# A nanobody against a polymerase beta nucleotidyltransferase domain

A helical phenylalanine sits at the heart of this site, with hydrophobic neighbours and a cluster of aspartates nearby. It belongs to the target, a polymerase beta nucleotidyltransferase domain-containing protein from Bacillota.

Target sequence: MIPFIEEIEDIKNQLIKLYNPSKIILFGSCAKGIAKKDSDIDLCVIGDYDNKKNRLMDMLINIESYRDIDFILYRETEWIKYIQDTATFASLINREGVVLYG

Starting nanobody (VHH): QVQLVESGGALVQPGGSLRLSCAASGFASRPRLMRWYRQAPGKEREWVAAIMRKGGSTTYEDSVKGRFTISRDDARNTVYLQMNSLKPEDTAVYYCAALDSESVNSEDGDYGYEHWGQGTQVTVSS

All structures and shifts in binding here come from computation, with no experimental measurement. Each mutant is built on and compared with the reference, the best design so far. Numbering is sequential along each chain and follows no antibody scheme.

## Around the three CDR loops

How does S57Y rate as a change to the nanobody's binding? Harmful, the prediction says. The CDR2 serine hydrogen-bonds to target E96, whereas the tyrosine mutant has no dependable pose. A large ring may not fit where the small hydroxyl does.

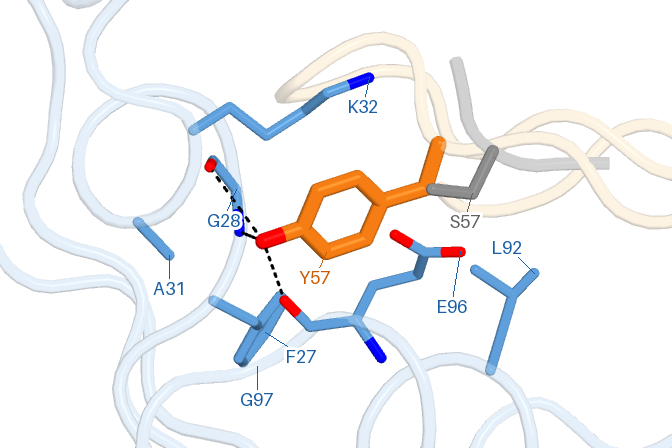
S57Y, with the old side chain gray, the new one orange, and target residues including K32, L92 and E96 blue. Only one of the repeated predictions is pictured each time, with dashes for its possible hydrogen bonds; the discussion ignores those that don't recur across predictions.

How would G109I change the interaction with the target? It is predicted to weaken it. This CDR3 glycine only grazes target K52 and Y82, and with isoleucine the binder's placement becomes uncertain. Glycine's value probably lies in the loop shape it allows.

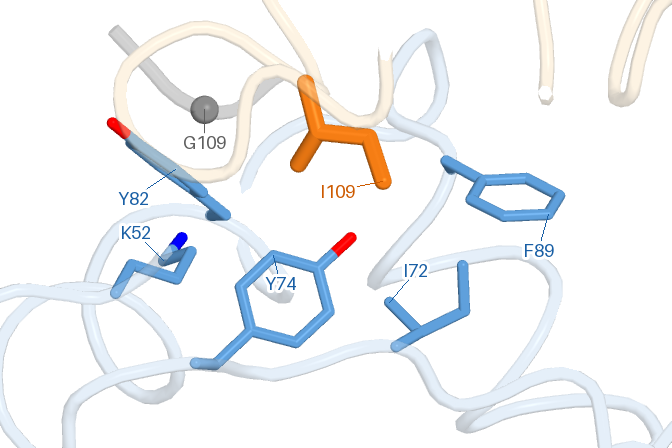
G109I near target K52, Y74 and Y82.

Is binding tighter, looser or the same with T58K? About the same, as modelled. Threonine and lysine both just brush target L92 and R95 from CDR2, which may explain the tolerance. Binder R32 stops packing against target I72, and the starting design remains the reference.

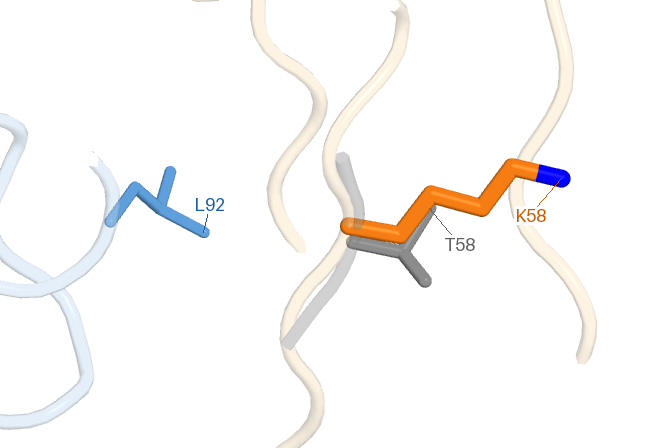
T58K beside target L92.

Which direction does binding move with R35S? Upward, by prediction, and this mutant becomes the reference. The CDR1 arginine hydrogen-bonds to the backbone of target A87, while serine makes no lasting contact. Binder S106 and E107 also lose hydrogen bonds to target K52. These losses do not explain the gain, though a long, charged side chain may be costly to accommodate here.

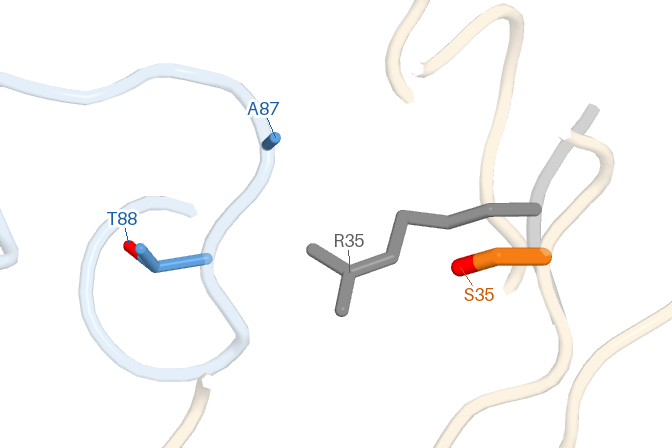
R35S beside target A87 and T88.

Is L33S an upgrade or a downgrade for binding? A large predicted downgrade. The CDR1 leucine rests against target F89, and the serine mutant cannot be placed reliably. A small polar group is probably a poor substitute for a hydrocarbon surface against that ring.

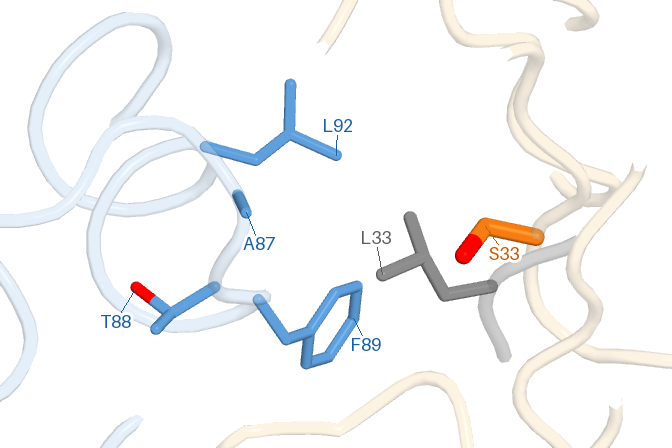
L33S near target T88, F89 and L92.

Does M52F make the binder stickier? No, it is computed to be far less sticky. Both side chains pack against target F27, F89 and L92 from CDR2, but binder T59 loses its packing with L92. That alone hardly explains so large a drop. Flexible methionine may fit this hydrophobic patch better than a rigid ring.

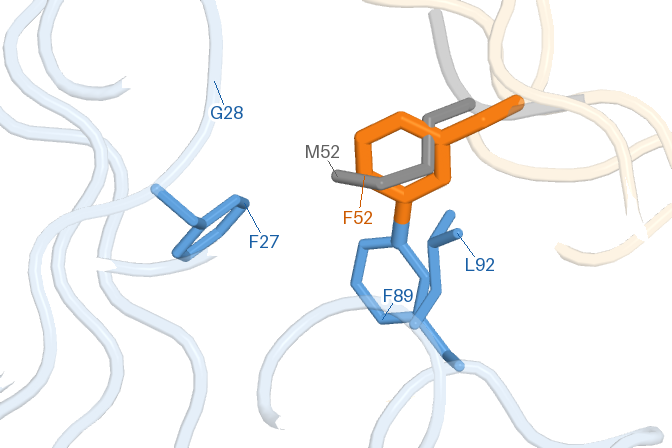
M52F among target F27, F89 and L92.

## Side chains of CDR3 and CDR2

What rating does N105W earn for binding? Very harmful, in the model. The CDR3 asparagine lies against target L56 and hydrogen-bonds to the backbone of target F71 and L73. With tryptophan, no trustworthy complex emerges. A compact amide can both donate and accept hydrogen bonds along a strand, a pairing the bulky indole presumably cannot reproduce.

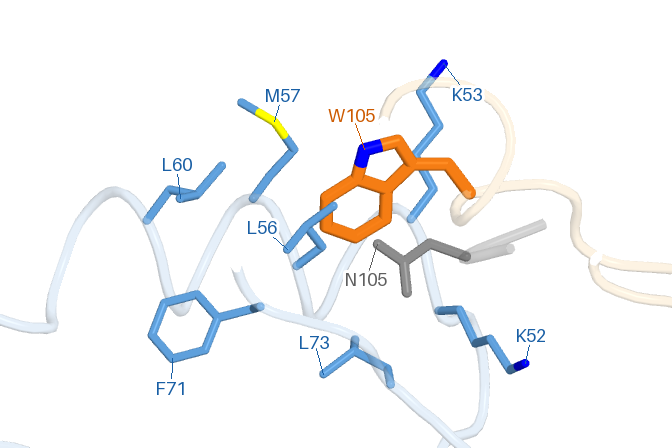
N105W laid onto the reference pose, near target L56, F71 and L73.

What would E107D do to the interaction? Little or nothing is the expectation, so the reference stands. The CDR3 glutamate forms a salt bridge with target R75, while the shorter aspartate merely skims target E78. Binder K54 gains a salt bridge to target D70, which may offset the loss.

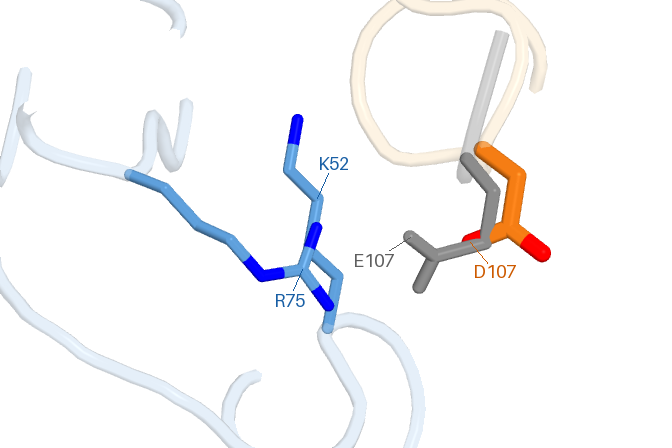
E107D with target K52 and R75.

What is the verdict on S57G: tighter, looser or the same? Much looser, as predicted. In this reference, the serine hydrogen-bonds to target K32 and leans on target E96, while glycine leaves the pose in doubt. Since tyrosine also fares worse, the position seems to suit a small polar side chain.

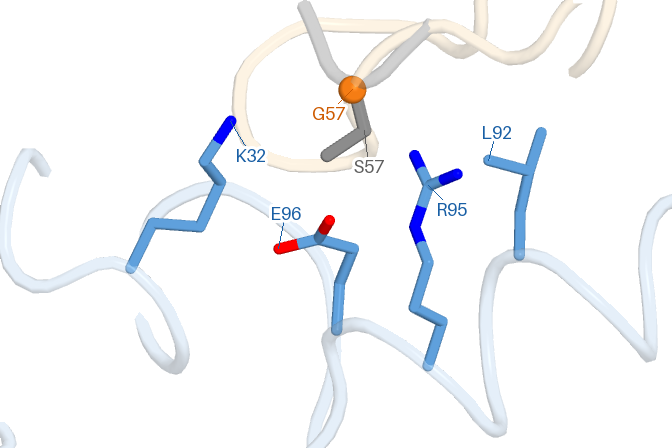
S57G laid onto the reference pose, near target K32, R95 and E96.

Which way does T59N move binding? Nowhere much; the prediction stays flat, and threonine is retained. Asparagine preserves this CDR2 position's packing with target L92 and adds hydrogen bonds to target R95 and the T86 backbone. Binder E107 regains its bond to the target K52 backbone, but binder D110 loses its backbone bond to target Y82. Extra hydrogen bonds need not add up to a better design.

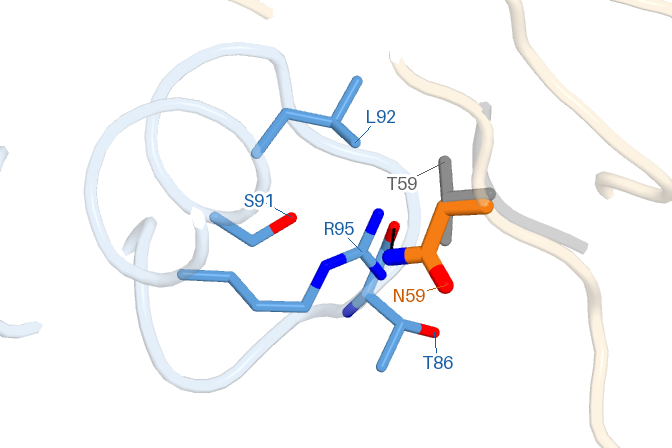
T59N among target T86, L92 and R95.

## Glycines in the binding loops

Does G56N count as an upgrade or a downgrade? A steep downgrade in modelled binding. The CDR2 glycine hardly meets target K32, yet the asparagine mutant has no convincing placement. So faint a contact cannot account for this, and the loop may need backbone angles that come most easily to glycine.

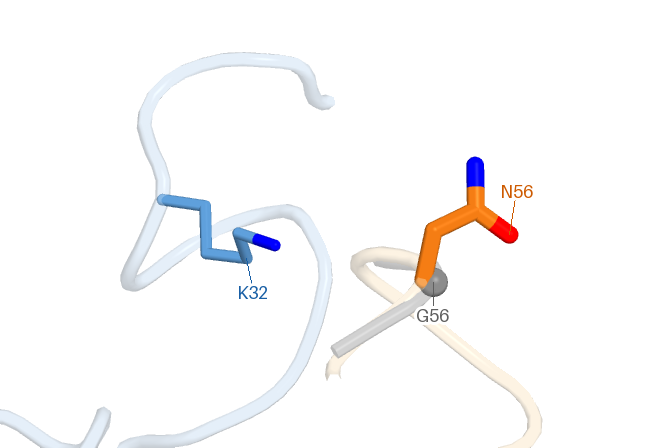
G56N laid onto the reference pose, beside target K32.

Is the binder any stickier with G109P? No, it is expected to be much less sticky. Glycine makes only glancing contact with target Y82, and proline leaves the complex unresolved. Proline and isoleucine both add bulk and restrict the backbone, suggesting that CDR3 needs room or freedom here.

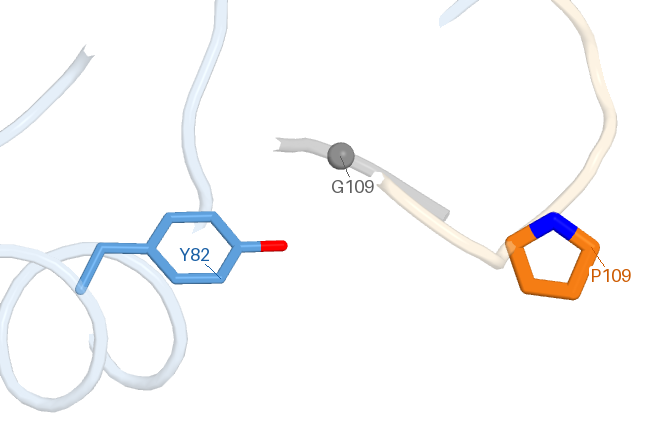
G109P laid onto the reference pose, beside target Y82.

How should G55D be rated for binding? Strongly harmful, according to the calculation. The backbone of this CDR2 glycine hydrogen-bonds to target K32, while the mutant lacks a reliable pose. Aspartate might seem a natural partner for lysine, but adding a side chain probably crowds or reshapes the loop.

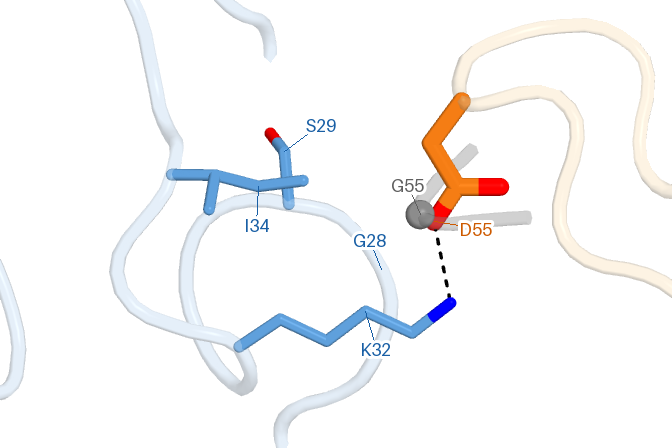
G55D near target S29, K32 and I34.

## Around target F89 and out to the rim

How would V104L alter the interaction? It is predicted to strengthen it, and the edit joins R35S in the reference. Valine packs against target I72, Y74 and F89 from CDR3, and leucine against just I72 and F89. The longer side chain may fill the space by those residues more snugly, although the contacts alone do not show why it helps.

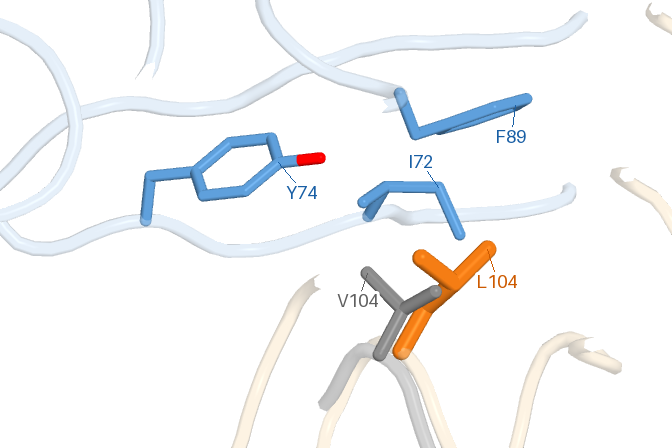
V104L among target I72, Y74 and F89.

Does S35R leave binding tighter, looser or unchanged? Far looser, by computation, so serine stays. Where serine has no stable contact, the restored arginine again hydrogen-bonds to the backbone of target A87. Both directions of this swap favor serine, suggesting that arginine's bulk or charge costs more than its bond returns.

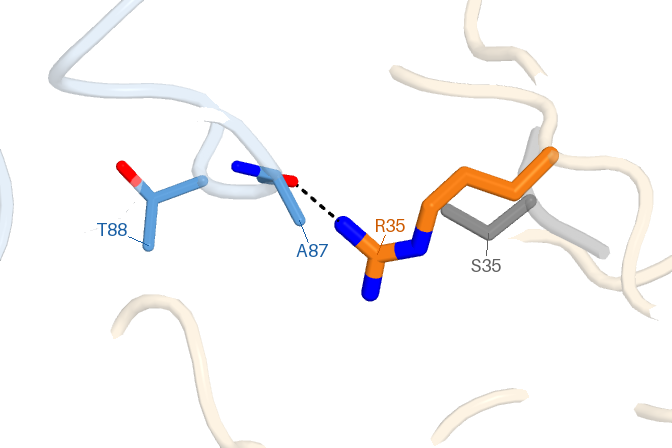
S35R beside target A87 and T88.

Where does binding go with R32N? Upward in the model, and the reference takes on this edit too. The CDR1 arginine packs against target F27 and F89 and forms salt bridges with target D42 and D70. Asparagine keeps only the F89 contact, while binder K54 gains salt bridges to target D40 and D70. The two positive side chains may have been competing for the same acidic cluster.

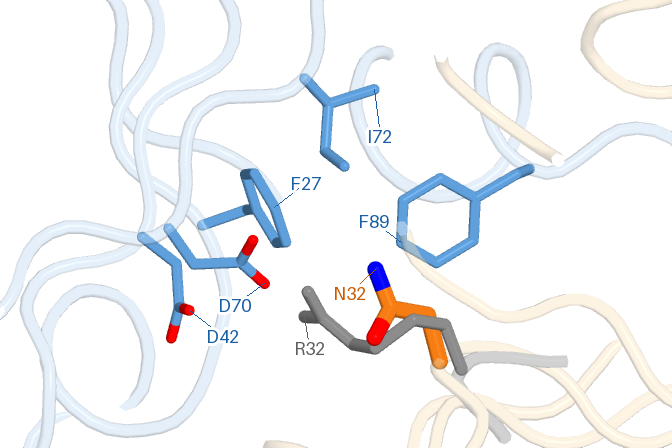
R32N among target F27, D42, D70 and F89.

For binding, is Y111I a step up or a step down? A predicted step down. The CDR3 tyrosine lies against target Y82, D85 and T88 and hydrogen-bonds to D85. Isoleucine scarcely reaches Y82, and binder D110 loses its backbone bond to that residue. This partly polar surface seems to suit a broad ring tipped with a hydroxyl.

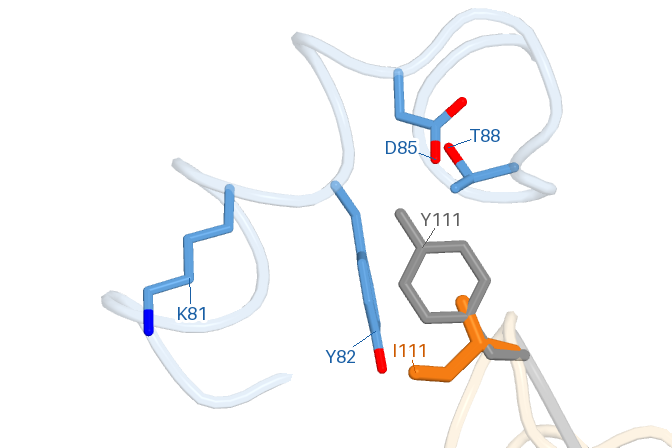
Y111I near target Y82, D85 and T88.

Does E107D make the present reference stickier? No, it is modelled as about equally sticky, and glutamate stays. This time aspartate keeps the salt bridge to target R75, and the backbone of binder S106 gains a hydrogen bond to target K52. With similar outcomes whether or not the bridge survives, the acid's length appears to matter little.

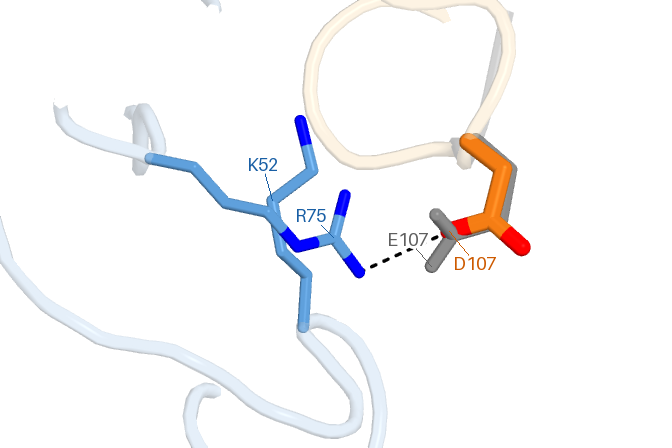
E107D near target K52 and R75.

## The whole interface

The best design overall is R32N/R35S/V104L. It is predicted to bind far better than the start, and its interface is modelled with confidence.

Final sequence: QVQLVESGGALVQPGGSLRLSCAASGFASRPNLMSWYRQAPGKEREWVAAIMRKGGSTTYEDSVKGRFTISRDDARNTVYLQMNSLKPEDTAVYYCAALDSESLNSEDGDYGYEHWGQGTQVTVSS

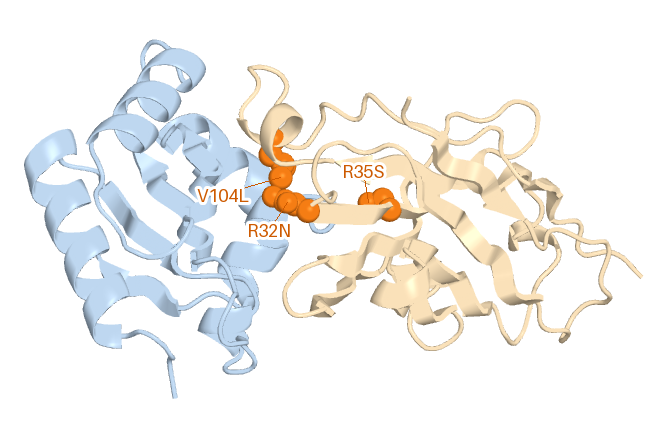
The final complex, with the target pale blue, the binder pale orange and the side chains that differ from the start as orange spheres.

What does this target want from a binder? The predictions favor aliphatic side chains around target F89, I72 and L92: leucine at binder positions 33 and 104, and flexible methionine at 52. Around that core, they favor binder N105 against the target's strand backbone, a small hydroxyl at binder 57 by target K32 and E96, and binder Y111 by target D85.

In the final model, binder K54 also bridges target D40, D42 and D70, binder D110 hydrogen-bonds to target Y74, Y82, F89 and A90, and framework W47 rests on target T86 and A87. No mutant tests these positions directly.

The predictions prefer smaller, neutral side chains to arginine at binder 32 and 35, even at the price of contacts, and tolerate the swaps tried at 58, 59 and 107. They argue against aromatic rings at 52, 57 and 105, against trimming the side chains at 33, 57 and 111, and against replacing the glycines at 55, 56 and 109, however little of the target those glycines touch.